User: What surface of the Coralloluteibacterium cysteine hydrolase does this 75-residue minibinder cover?

Target: MPHARIPHTALVVIDMIGDFAFPGGAALARRAQPVAHAIADLKRRLGRHGVPTIYANDNYGHWRSDFRDIVARCGGADSLGAPVVDALRPTSEDYFVIKPRHSAFYGSPLEMLLDSLDVRVLVLAGMAGDRCVLATAADAHMRGFRMLAPADCVLSESAARHRRWQAQLSDAFGTTVLRASQITPARLRRTVHEHERPALRRAPWASTES

Starting binder: EPNVNPAQFPNAAALAAHAERKIRQAEGFIREYKSLLAAAPPGSLSAQNDRKMIPVNKKERRRYRAFLRRVRRLM

Predicted complex (target, then binder):
Amino acid sequence: MPHARIPHTALVVIDMIGDFAFPGGAALARRAQPVAHAIADLKRRLGRHGVPTIYANDNYGHWRSDFRDIVARCGGADSLGAPVVDALRPTSEDYFVIKPRHSAFYGSPLEMLLDSLDVRVLVLAGMAGDRCVLATAADAHMRGFRMLAPADCVLSESAARHRRWQAQLSDAFGTTVLRASQITPARLRRTVHEHERPALRRAPWASTES
Amino acid sequence: EPNVNPAQFPNAAALAAHAERKIRQAEGFIREYKSLLAAAPPGSLSAQNDRKMIPVNKKERRRYRAFLRRVRRLM
Repeated sequence: MPHARIPHTALVVIDMIGDFAFPGGAALARRAQPVAHAIADLKRRLGRHGVPTIYANDNYGHWRSDFRDIVARCGGADSLGAPVVDALRPTSEDYFVIKPRHSAFYGSPLEMLLDSLDVRVLVLAGMAGDRCVLATAADAHMRGFRMLAPADCVLSESAARHRRWQAQLSDAFGTTVLRASQITPARLRRTVHEHERPALRRAPWASTES
Repeated sequence: EPNVNPAQFPNAAALAAHAERKIRQAEGFIREYKSLLAAAPPGSLSAQNDRKMIPVNKKERRRYRAFLRRVRRLM
């Protein structure tokens, strides 16, 4: 029997498909491996409840790169990111969007996809906590989404950067920062129940229509 | 209804302009995903994603077009 579904929720995995081919990338790639496994476990748990996973990934300067090409490059034998790709490899059940900038919303169809799926609650995972994850949380907040961010599913370049994004997400962007194990079906259902998005009829300048 | 907070807009004209921008965005993504699908290896993960993303954007275009008609009645 499938588990009872959790509606209106999506897992957004930010920038985990990478080759780590930059100064300091080897060390970051090693630290990314346990984060990738935590994300993979969370994805599996939430997926049993029908929560879709959306990969929002930089194209790394390769204009209009095919999604398959990004996965192939970053998962190849010579890529420092190969173990991360192995843990998180997208499947036909997943969604994938290319983001040209830090925020997963900017210049991408992410908002259209989330609206099409009737999503209200985002679980944010990926890298970097103080860059693309932070920028995405800010944009999601301005768009009326409620966010949860499991800190063990977010990669940061340092412990100090890791602490700073957590404070900013919780203080400024209404994000619940917690551990992946605390993202339970009950918590997500409560979060969904407590969070509504406004309708046209509640605009201060609009009259009520019948 | 599309995901929009009307309270963030000062009037119906500004809200209508927003809906028009969203329609143009959706149209651009439909064109882009159709082009990507045409170039994608058949049966590939990319082709499967492109096929899913076209109706996503068509649905949002329909929702914003209907919404825009309602907003224009307030103008």

Advisor: Its two helices cover a hydrophobic patch formed by target P109, M112 and L113, bordered by acidic E111 and D115, and reach the strand at Y95 and F96. Its N-terminal loop lies along target R197 to W205. All structures and effects here come from computation, with nothing measured in a lab. Each variant is compared with the reference, the best design so far.

User: In the binder, N11 grazes target W205, G43 has no steady contact, and E60, in helix 2, lies against target M112, D115 and S116. Does N11S/G43D/E60M bind less well than the start?

Advisor: No, it is predicted to bind far better and becomes the reference. M60 keeps the same neighbors, S11 still grazes target W205, and D43 stays free. Hydrogen bonds to target D66 and the S116 backbone disappear. Removing a negative charge beside target D115 plausibly helps, but no substitution is tested alone.

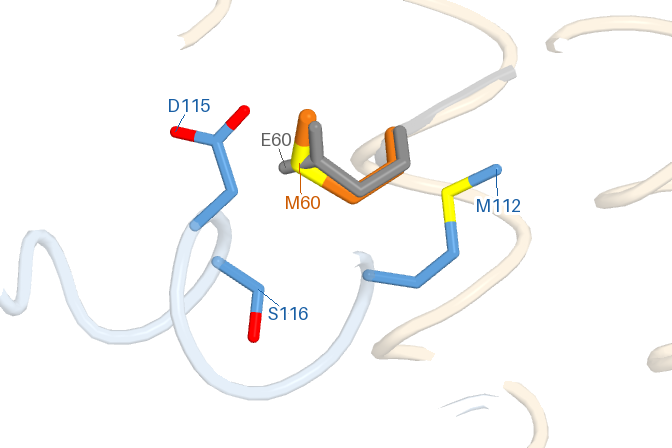
E60M with target M112, D115 and S116, showing the old side chain in gray, the new in orange and target residues in blue. Each close-up shows one of several predicted models, with close polar atoms joined by dashes; the text counts only contacts that most of the models share.

User: Binder E1 brushes target R197. True or false: E1H would outperform the reference.

Advisor: False, the two are predicted to tie, so E1 stays. H1 only skims target R197 to L200, probably too loosely to matter.

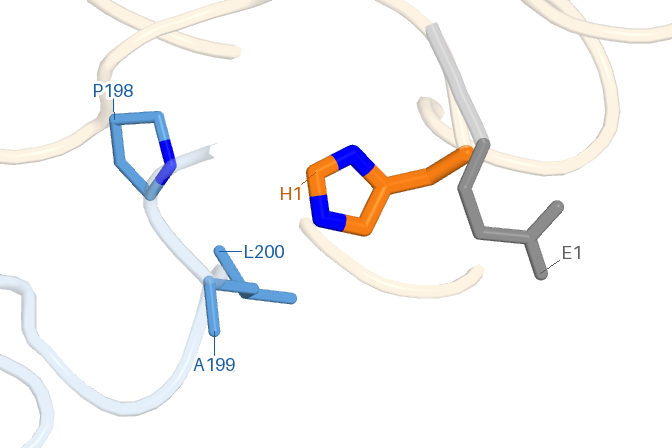
E1H with target P198, A199 and L200.

User: Binder Q8 grazes target M142, Y33 rests on target P109, and K59 hydrogen-bonds to the target's S116 backbone. What is the effect of Q8F/Y33A/K59R?

Advisor: Negative, and the predicted loss is large. The binder cannot be placed reliably, so its new contacts are unknown. Losing the ring against target P109 may contribute, but the three effects cannot be separated.

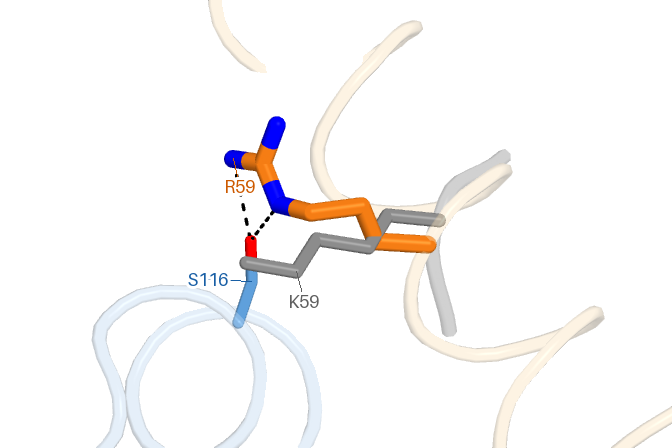
K59R with target S116.

User: Binder Y64, in helix 2, lightly touches target M112 and D115. Would Y64A be preferred over the reference?

Advisor: No, the reference is predicted to bind far better, and the variant has no dependable binding position. Such light contacts do not explain this. The tyrosine may brace the binder's own helices.

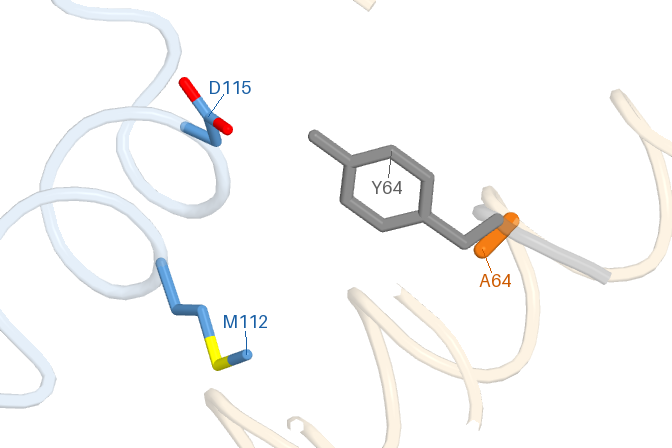
Y64A with target M112 and D115.

User: Binder N57, also in helix 2, just reaches target P109 and M112. Before I order N57L, does it hurt binding?

Advisor: No, it is predicted to help, and this variant becomes the reference. L57 settles against target M112, although binder R63 loses a salt bridge to target D118. Leucine probably suits this greasy patch better than a polar amide of similar size.

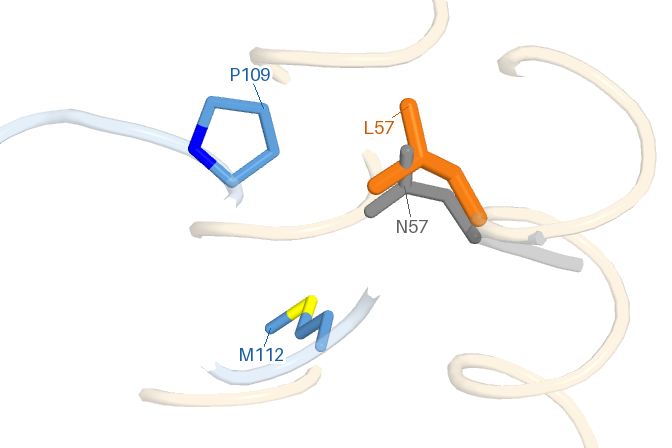
N57L with target P109 and M112.

User: Binder K22, in helix 1, forms a salt bridge with target E111 and leans on M112. Does K22L bind less well than the reference?

Advisor: Yes, less well by prediction. L22 only grazes target M112, while binder F29 and Y64 gain contact with it. That extra packing apparently cannot replace the charge pair.

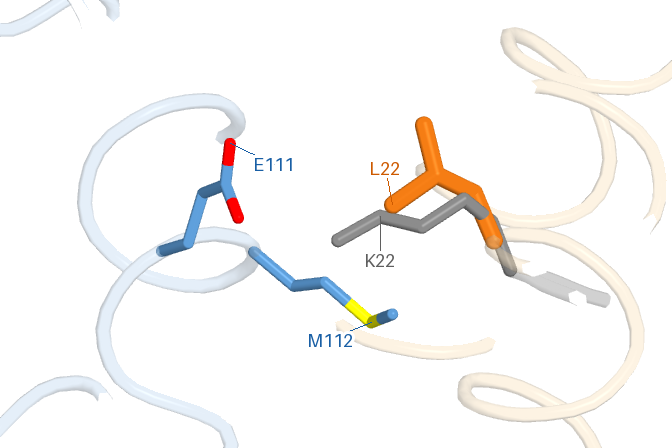
K22L with target E111 and M112.

User: Binder F9, in the N-terminal loop, hydrogen-bonds through its backbone to target W205. True or false: F9T would outperform the reference.

Advisor: False, it is predicted to underperform. T9 has no steady contact and the binder shifts. Its H18 and K22 meet target W205, but its N3 loses hydrogen bonds to target D115 and R143, and its P6 leaves target L200. Since threonine has the same backbone, the ring probably serves to hold the loop in place.

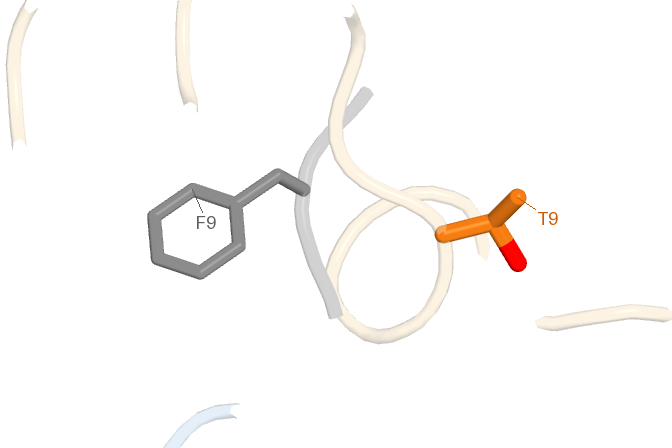
F9T, with the old binder overlaid on the variant's pose.

User: Binder P2 brushes target D115. What is the effect of P2E?

Advisor: Negative, as modelled. E2 skims target P198 to L200 instead, binder N3 loses the same hydrogen bonds, and binder K22 leaves target M112. Proline's rigidity may position N3, or target D115 may repel the glutamate.

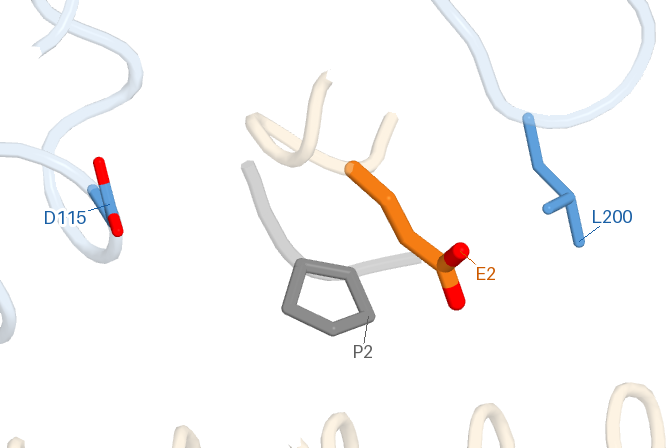
P2E with target D115 and L200.

User: Binder M53, in helix 2, sits against target P109 and L113. Would M53F be preferred?

Advisor: No, neither is predicted to bind better, so M53 stays. F53 keeps those contacts and adds target Y95 and V97, while binder S46 regains its hydrogen bond to target D66. Methionine may already cover this patch adequately.

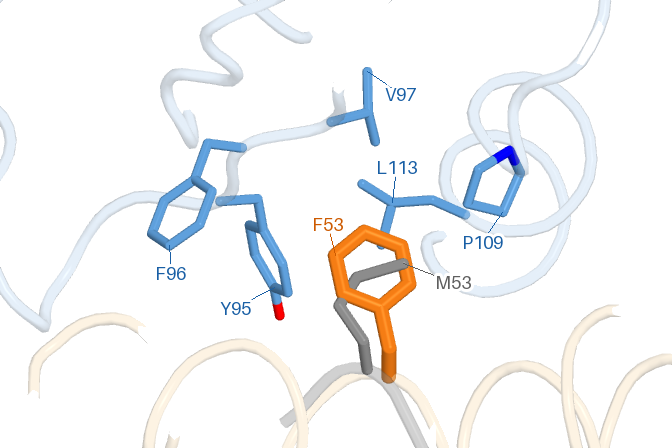
M53F with target Y95, F96, V97, P109 and L113.

User: Binder P41, between the helices, rests on target R68, while M53 covers target P109 and L113 and K59 bonds to the target's S116 backbone. Before P41Y/M53Y/K59T goes on the order sheet, does it hurt?

Advisor: Yes, predicted binding suffers greatly, and no trustworthy arrangement emerges. A loosened turn, a buried hydroxyl or a side chain too short to reach target S116 could each contribute, but none is isolated.

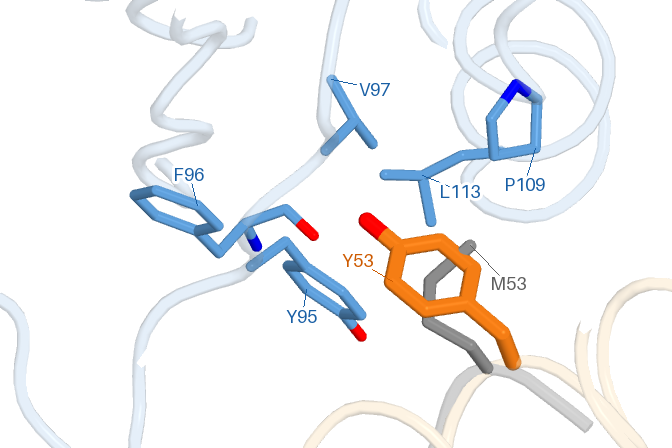
M53Y with target Y95, F96, V97, P109 and L113.

User: Binder L45, early in helix 2, lies on target loop residues P90, T91 and S92. Does L45T bind less well?

Advisor: No, it is expected to bind about as well, and L45 stays. T45 meets target F67 instead, and binder M53 gains target Y95, perhaps offsetting the lost contacts.

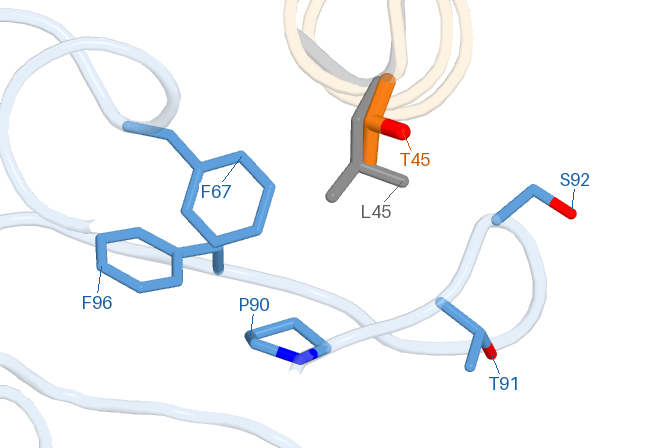
L45T with target F67, P90, T91, S92 and F96.

User: Binder A19, in helix 1, has no steady target contact. True or false: A19L would outperform the reference.

Advisor: True, it is predicted to bind better and becomes the reference. L19 also stays off the target, but binder F29 and Y64 close onto target M112 as binder K22 leaves it, and binder S46 bonds to target D66. The larger side chain may act indirectly by adjusting how the helices pack.

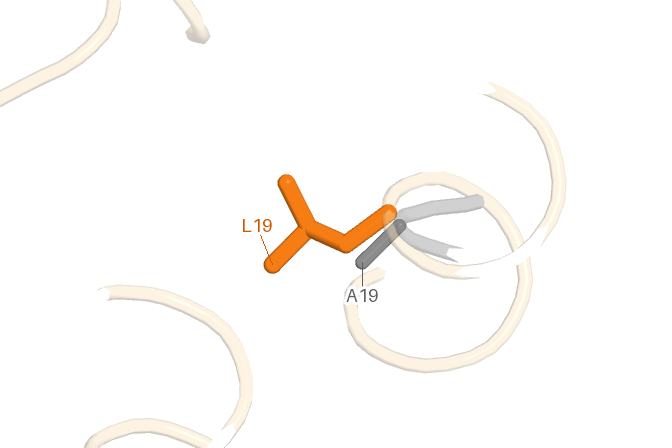
A19L in the binder.

User: Binder L36, in helix 1, grazes target R64. What does L36M do to binding?

Advisor: Neutral, by prediction, so L36 stays. M36 makes no lasting contact, suggesting that this edge contributes little.

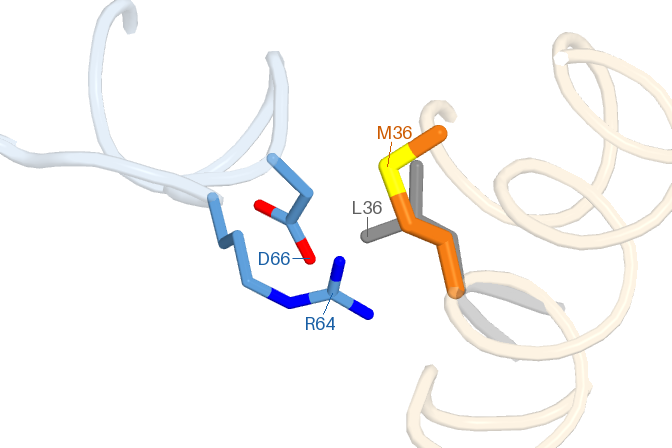
L36M with target R64 and D66.

User: Binder E32, in the same helix, has no steady partner on the target. Would E32Q be preferred?

Advisor: No, computed binding is about equal, so E32 stays. Q32 only brushes target W63, and the charge here seems unimportant.

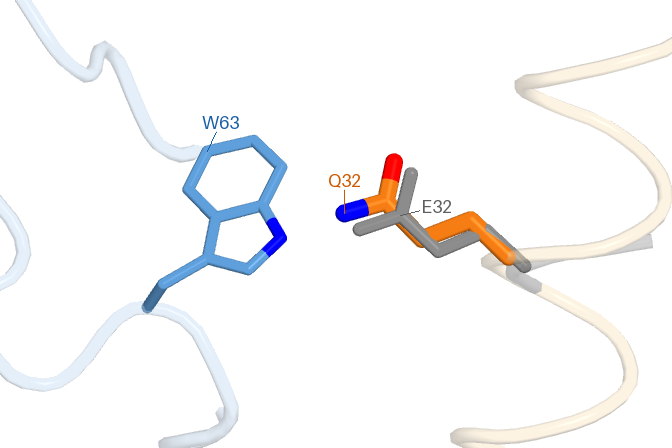
E32Q with target W63.

User: Binder A14, also in helix 1, makes no regular target contact. Before I order A14S, does it hurt?

Advisor: No, it is predicted to be essentially neutral, and A14 stays. S14 finds no target partner either, which probably explains the tie.

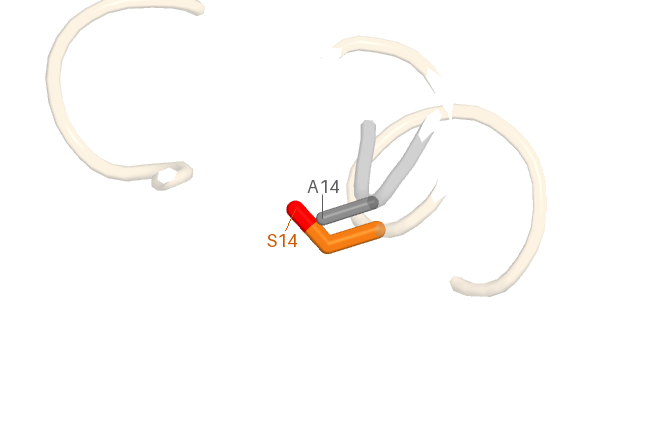
A14S in the binder.

User: Binder S11 grazes target W205, and L45 lies on target P90 to S92. Binder K52 rests on target Y95 and hydrogen-bonds to the target backbone at S92 and D94. Does S11W/L45F/K52W bind less well?

Advisor: Yes, far less well by prediction, with no credible placement on the target. Three bulky rings may crowd the interface, and tryptophan is unlikely to reproduce lysine's hydrogen bonds, but no single substitution can be blamed.

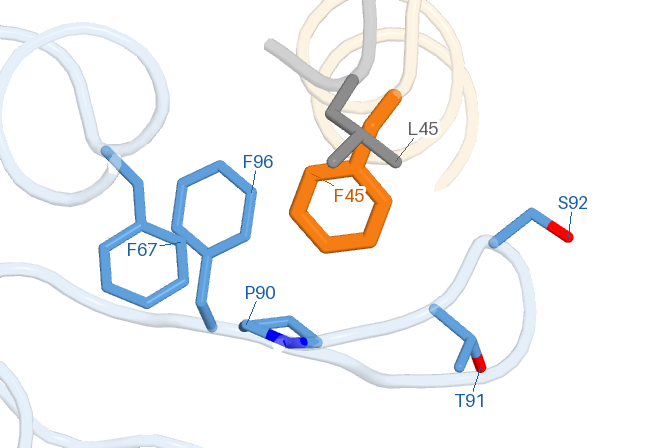
L45F with target F67, P90, T91, S92 and F96.

User: Which design is best overall?

Advisor: The one carrying N11S/A19L/G43D/N57L/E60M. It is predicted to bind far better than the start, with a confidently modelled interface.

Final binder: EPNVNPAQFPSAAALAAHLERKIRQAEGFIREYKSLLAAAPPDSLSAQNDRKMIPVLKKMRRRYRAFLRRVRRLM

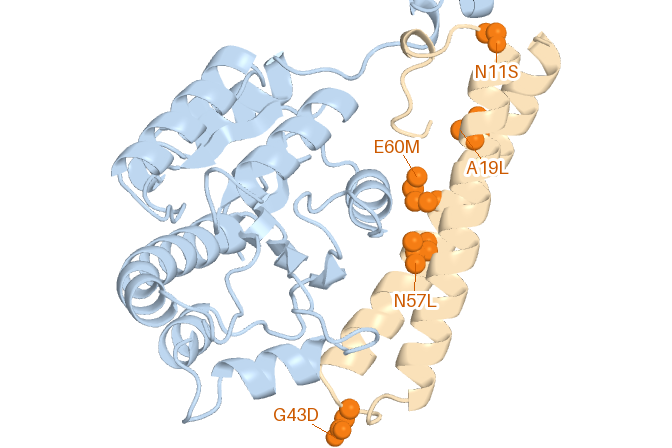
The final complex, with the target pale blue, the binder pale orange and side chains that differ from the start as orange spheres.

User: What does this target want from a binder?

Advisor: The predictions favor hydrophobic cover over target P109, M112 and L113, supplied by binder A26, F29, Y33, M53, V56, L57, M60 and Y64. In the binder, leucine beats asparagine at 57, methionine and phenylalanine serve equally at 53, and leucine at 19 helps without steady target contact.

Around that patch, they favor matched polar partners, notably binder K22 against target E111. The best design also keeps hydrogen bonds from binder N3, N49, K52 and K59 to the target backbone, while binder P2 and F9 appear to organize the N-terminal loop. Binder positions 1, 14, 32, 36 and 45 tolerate the single substitutions tried.

The predictions argue against trimming binder Y64 or F9, losing the charge at 22, or placing glutamate at 2 and possibly 60, both near target D115. They also disfavor the combinations that add aromatic rings while replacing binder K52 or K59.